A site built mostly from beta strands poses a mixed chemical problem: charged and nonpolar side chains lie close together, and a binder has to accommodate both while displacing water. Here such a site belonged to 3-hydroxybutyryl-CoA dehydratase from Eubacteriales, and the binder was a nanobody. Every structure and outcome below came from computational prediction, and none from an assay.

Target sequence: MSLKGIVLKKMEDIKVGDVAYFSKTVTEADIMMFAQLSGDYAPQHVSAEFGKTMMYKSRIAHGMLTAGLICPVLNRLCGDGSVTYSQEIKFKSAVLLNDTVTVRGEVVELIPEENKVKIDVVCRKQGTGPEDRPLILAAFVQKLEITSLDV

Starting nanobody: EVQLVESGGGLVQPGGSLRLSCAASGFKVSYTYMSWVRQAPGKGLEWIGRINGGGSTKYNPSLKSLVTISRDNSKNTLYLQMNSLRAEDTATYYCAKAIKHSSGYGYPFYFDYWGQGTTVTVSS

Backbone model:
Amino acid sequence: MSLKGIVLKKMEDIKVGDVAYFSKTVTEADIMMFAQLSGDYAPQHVSAEFGKTMMYKSRIAHGMLTAGLICPVLNRLCGDGSVTYSQEIKFKSAVLLNDTVTVRGEVVELIPEENKVKIDVVCRKQGTGPEDRPLILAAFVQKLEITSLDV
Amino acid sequence: EVQLVESGGGLVQPGGSLRLSCAASGFKVSYTYMSWVRQAPGKGLEWIGRINGGGSTKYNPSLKSLVTISRDNSKNTLYLQMNSLRAEDTATYYCAKAIKHSSGYGYPFYFDYWGQGTTVTVSS
């Protein structure tokens, strides 16, 4: 039995080399909602006048807001029943107001004995490619907690 | 314990072909990226190519026309087919278990286990 719209995956459904993408423009509304949710009202995120004084001449998204955009990719690769066991995230470049972030996740290793999957993640800004500096480099270990509704 | 054992090296004439094998134990080759790397006498390491769990390959552009990487999952063995060999292809050839880790420093692939290597000599 499965709930409609929920996709569960078992280890055998996942292969090294599987790739998934997600893309979103980070808007002022997104930044302000994240500020309210997190309590992070630092002026580089929320003050337009402070943003004009920065090198980028713009407000920047919270690093954690941008990192959150990785989650849909993890769900597509590992199923809705997976949870993050561990992660390593490096922020390489600022995400400016109205930048479009594209997340690419790739399955790089399977650890069936622990029911875990390792995911390599790169986030890039609009108009950039592999030769350019990314926005985020990350490594995730996902654990497959729920693989079927009969568990 | 993880082990990688290369074999199939030897003396071959210019223009000849050779197939190297890499027998893996302690893990399944389909659960990771696997790579071939070589080192000519007195030279640094040169990456040849890699293969993922789905069988997709990527090669060093300078060697792409000369090599083919394949795998037999039932034997847990990686292969390197080399054709039209030249004197400059004389080297020790290694297979390696690789992890893609883009958030690491420098090169995005980390090689955590290596074989002992097998030597190929291309000579008339």

Numbering runs sequentially along each chain and follows no antibody scheme. Each design was made from, and compared with, the parent sequence, meaning the best one up to that point.

The first design, V29I, enlarged a CDR1 valine that had no consistent contact with the target. Affinity was expected to stay about the same. Ile29 found no partner either, and the parent sequence was kept.

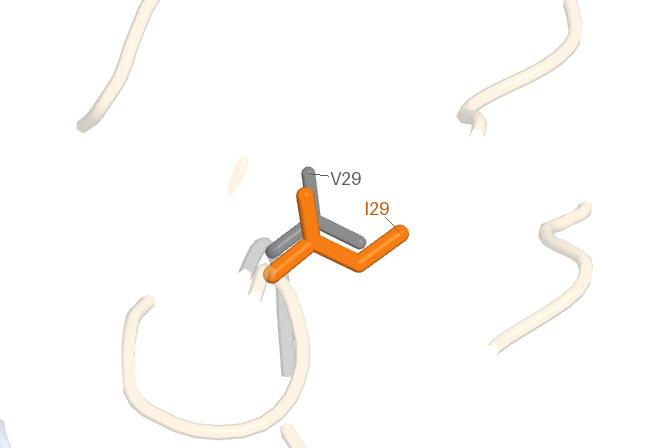
V29I is shown with the old side chain gray and the new one orange; target residues, blue in other close-ups, are too distant to appear. Dashes in these pictures mark polar contacts in a single prediction; the text counts only contacts that most of the models share.

S103I replaced a CDR3 serine that only grazed the target's Leu137. This replacement was expected to enhance affinity greatly. Ile103 lay against target residues Glu88, Ile89, Lys90, Leu137 and Ala138. A branched hydrocarbon probably suited this patch because it could cover both the nonpolar residues and the carbon stems of the charged ones. The design became the parent sequence.

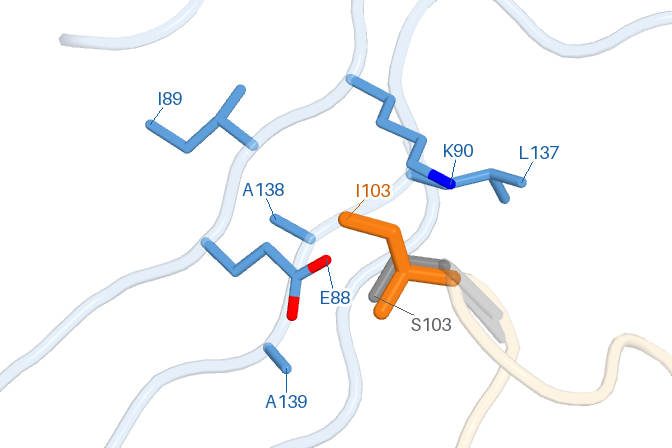
S103I is shown with target residues Glu88, Ile89, Lys90, Leu137, Ala138 and Ala139.

In CDR1, S30T added a methyl group to a serine in faint contact with the target's Val16. The change was expected to enhance affinity and was carried forward. Thr30 brushed target Val16 and Leu110, while the binder's Thr32 stopped resting on target Glu109. These small shifts did not explain the gain.

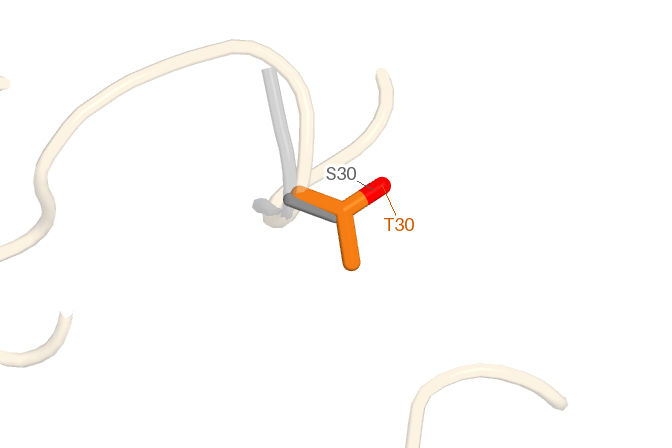
S30T is shown, with no target residue near enough to draw.

Y31V removed an aromatic ring from CDR1, where Tyr31 leaned on the target's Leu110 and Pro112 and shared a backbone hydrogen bond with Leu110. Predicted affinity was essentially unchanged, so the parent sequence stood. Val31 preserved all these contacts, suggesting that they did not require the ring.

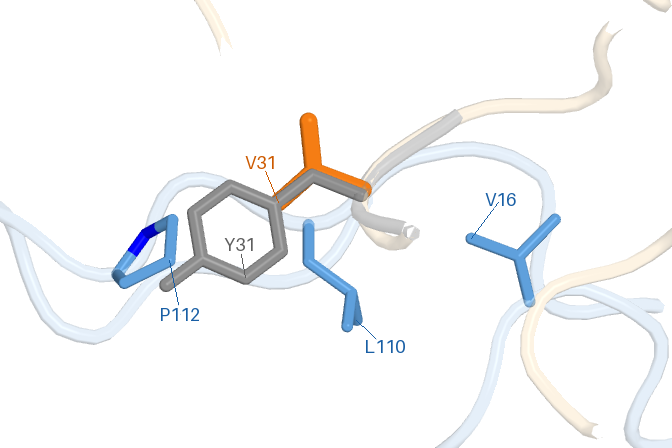
Y31V is shown with target residues Val16, Leu110 and Pro112.

I103K put a positive charge where the binder's isoleucine covered the target patch around Ile89 and Leu137. It was expected to reduce affinity sharply. Lys103 kept only a glancing contact with Leu137 and formed no salt bridge with target Glu88, plausibly because its charged tip was costly to remove from water.

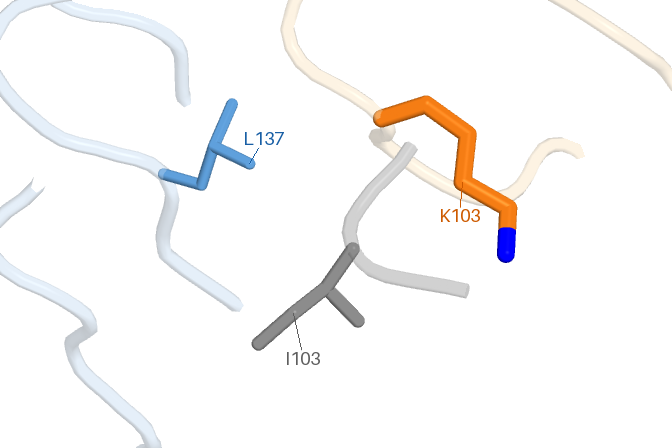
I103K is shown beside target Leu137, with the old binder superimposed on the new pose.

I103S exchanged the same isoleucine for the original serine, now alongside Thr30. Reduced affinity was expected. Ser103 touched target Leu137 and made hydrogen bonds to Glu88 and Lys90, the latter involving backbone, and binder Thr32 returned to target Glu109. These contacts apparently could not make up for the lost nonpolar coverage, and Ile103 stayed.

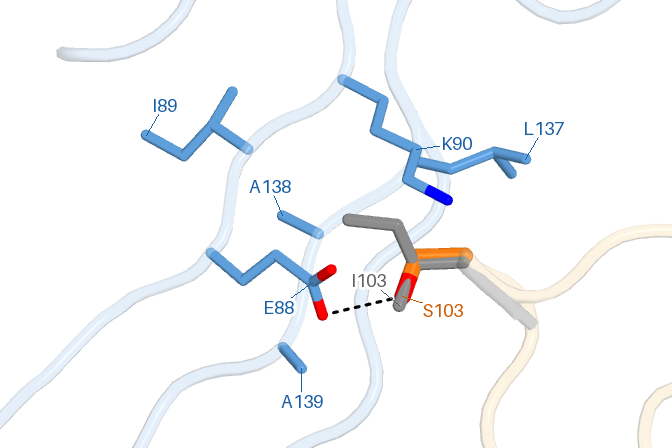
I103S is shown with target residues Glu88, Ile89, Lys90, Leu137, Ala138 and Ala139.

N52D+K97G altered CDR2's Asn52, which skimmed target Val16 and Gly17, and CDR3's Lys97, which formed a salt bridge with target Glu109. The pair was expected to reduce affinity greatly, and the complex could not be modelled reliably. Removing a cation and adding an anion may have been unfavorable near the target's glutamates, but neither replacement was tested alone.

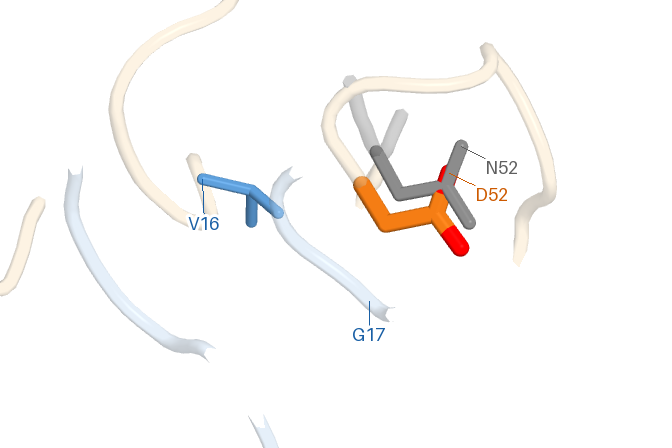
N52D is shown with target residues Val16 and Gly17.

Y31D+K100F changed the tyrosine on target Leu110 and Pro112 together with a CDR3 lysine. That lysine lay along target Glu106 and Val108, near the like-charged Arg104, and formed a salt bridge with Glu106. Expected affinity fell steeply, with no trustworthy binding geometry. The missing ion pair, a carboxylate beside nonpolar residues, or both could have been responsible.

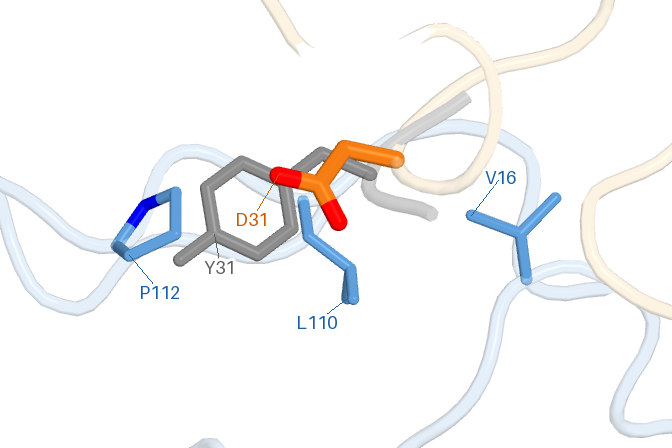
Y31D is shown with target residues Val16, Leu110 and Pro112.

G106N gave a side chain to a CDR3 glycine that lacked any lasting target contact. The replacement was expected to leave affinity much as it was. Asn106 also stayed clear of the target, although binder Thr32 regained its contact with target Glu109. The parent sequence was retained.

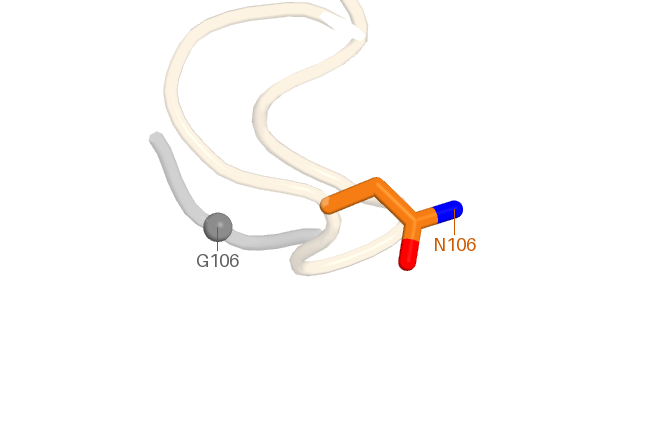
G106N is shown with the old binder superimposed on the new pose and no target residue in range.

Y31N+Y33V replaced two CDR1 tyrosines. Tyr31 sat on target Leu110 and Pro112, while Tyr33 rested on target Val16 and Val108 and hydrogen-bonded to Glu106. This design was expected to reduce affinity severely, and its placement on the target was uncertain. Valine lacks tyrosine's reach and hydroxyl, which may have mattered at position 33, though the polar Asn31 could also have contributed.

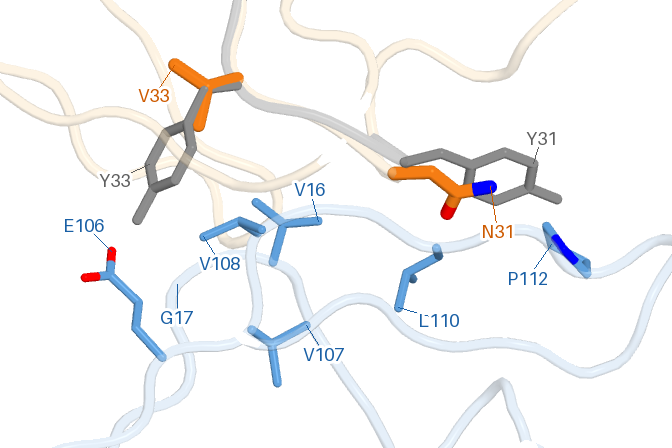
Y31N+Y33V is overlaid on the earlier design's pose, with target residues including Val16, Glu106, Val108, Leu110 and Pro112.

T32I+N52Y enlarged two lightly engaged binder residues, Thr32 near target Val16 and Val108, and Asn52 near target Val16 and Gly17. Together they were expected to reduce affinity. Ile32 pressed against target Glu109, Tyr52 remained peripheral, and binder Tyr33 gained contact with target Gly17 and hydrogen bonds to the backbones of Gly17 and Val107. However, the salt bridge from binder Lys97 to Glu109 disappeared, a loss that may have outweighed the additions.

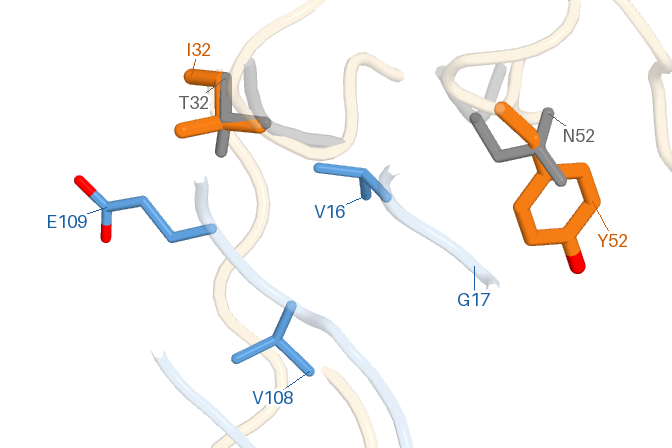
T32I+N52Y is shown with target residues Val16, Gly17, Val108 and Glu109.

S102D+I103D placed two carboxylates in CDR3, where Ser102 hydrogen-bonded to target Asp120 and Ile103 covered the patch around target Leu137. A large reduction in affinity was expected. Asp102 kept a backbone hydrogen bond to Asp120 and touched target Val122, but brought its negative charge close to that of Asp120. Asp103 scarcely reached Leu137. Repulsion and lost nonpolar contact were both plausible causes.

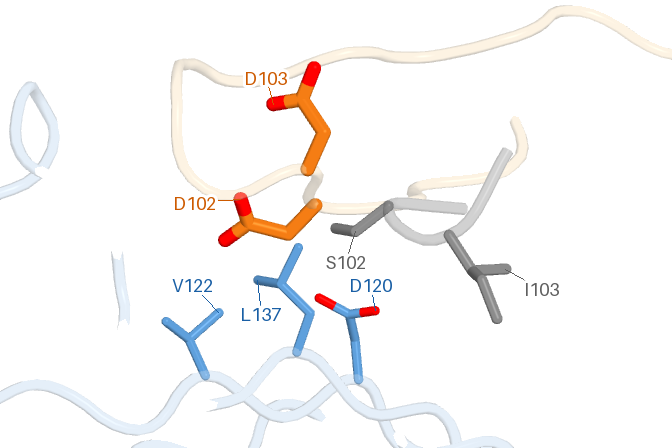
S102D+I103D is shown with target residues Asp120, Val122 and Leu137, the old binder superimposed on the new pose.

K100L+I103S replaced both the lysine paired with target Glu106 and the isoleucine on the Leu137 patch. The combination was expected to reduce affinity greatly, and no dependable pose emerged. Because I103S alone had cost less in this same parent sequence, the lysine probably contributed something leucine could not, most likely its charge.

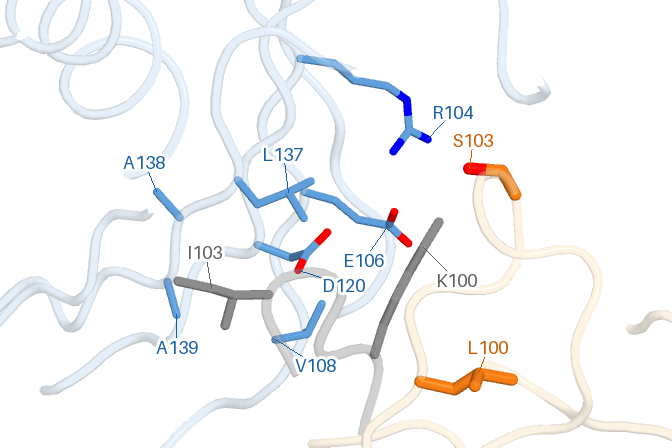
K100L+I103S is overlaid on the earlier design's pose, with target residues including Arg104, Glu106, Val108 and Leu137.

Y31M+H101Q changed the tyrosine on target Leu110 and Pro112, plus a CDR3 histidine in light contact with target Glu88, Asp120 and Ala139. Predicted affinity declined, leaving the parent sequence in place. Met31 preserved the tyrosine's contacts, whereas Gln101 merely brushed Asp120. Since valine had been tolerated at position 31, the histidine replacement was the likelier cause, though it was not isolated.

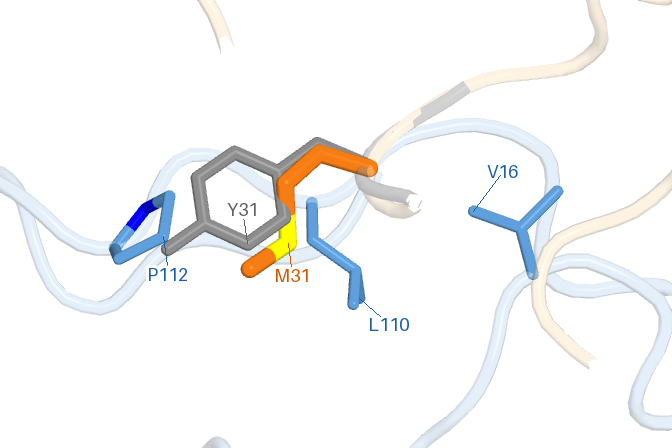
Y31M is shown with target residues Val16, Leu110 and Pro112.

G54S+G104D replaced two glycines, one in CDR2 that just reached target Val16 and one in CDR3 with no persistent contact. This design was expected to enhance affinity and became the parent sequence. Ser54 grazed target Lys15 and Val16, binder His101 settled onto target Ala139, and Asp104 sat near the like-charged target Glu88. The contacts gave no clear explanation, although replacing flexible glycines may have steadied the loops.

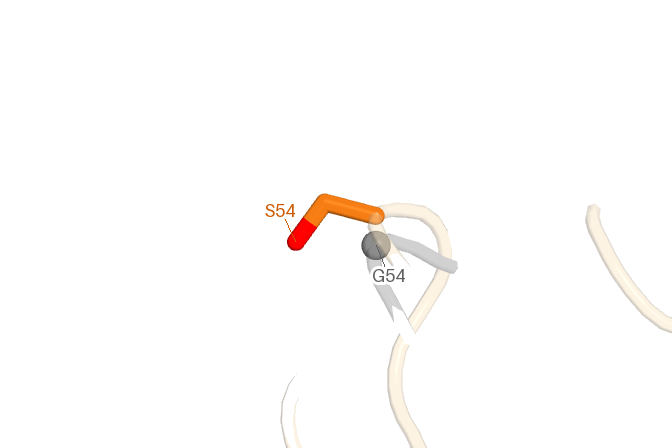
G54S is shown, with no target residue close enough to appear.

I103S was then made in this new parent sequence, where Ile103 covered its usual patch and also made a backbone hydrogen bond to target Lys90. It was expected to reduce affinity and was not kept. Ser103 held only a faint contact with target Leu137, and binder His101 lost its packing against target Ala139. Binder Asp104 traded its proximity to target Glu88 for a salt bridge with Lys92, which apparently did not compensate.

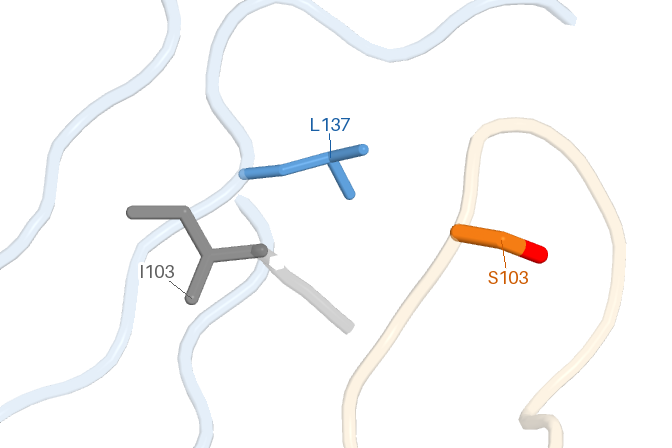
I103S is shown beside target Leu137, with the old binder superimposed on the new pose.

The best design overall carried S30T+G54S+S103I+G104D. It was expected to enhance affinity greatly over the start, and its interface was modelled with confidence.

Final nanobody: EVQLVESGGGLVQPGGSLRLSCAASGFKVTYTYMSWVRQAPGKGLEWIGRINGSGSTKYNPSLKSLVTISRDNSKNTLYLQMNSLRAEDTATYYCAKAIKHSIDYGYPFYFDYWGQGTTVTVSS

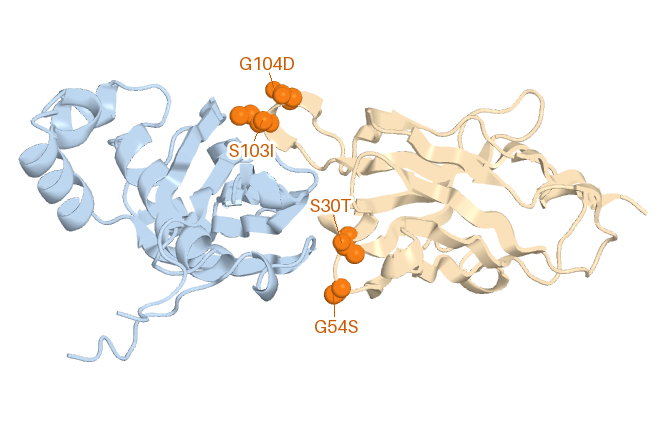
The final complex is shown with the target pale blue, the binder pale orange and side chains that differ from the start as orange spheres.

For this target, the predictions most clearly favored a branched nonpolar side chain at binder position 103, covering the target's Glu88 to Lys90, Leu137 and Ala138. They also appeared to favor lysines at binder positions 97 and 100, paired with target Glu109 and Glu106, a tyrosine at 33 spanning target Val16, Glu106 and Val108, a histidine at 101 on target Ala139, and a small neutral hydrogen-bond donor at 102 facing target Asp120. The evidence for these came only from paired replacements. Backbone hydrogen bonds tied binder positions 31 and 53 to target Leu110 and Val16, and either tyrosine or valine served at 31. Binder Thr30 and the Ser54 and Asp104 pair were favored for less evident reasons. The predictions argued against serine or a charged residue at 103, and against combinations that removed either lysine salt bridge, gave up Tyr33 or set a carboxylate beside target Asp120.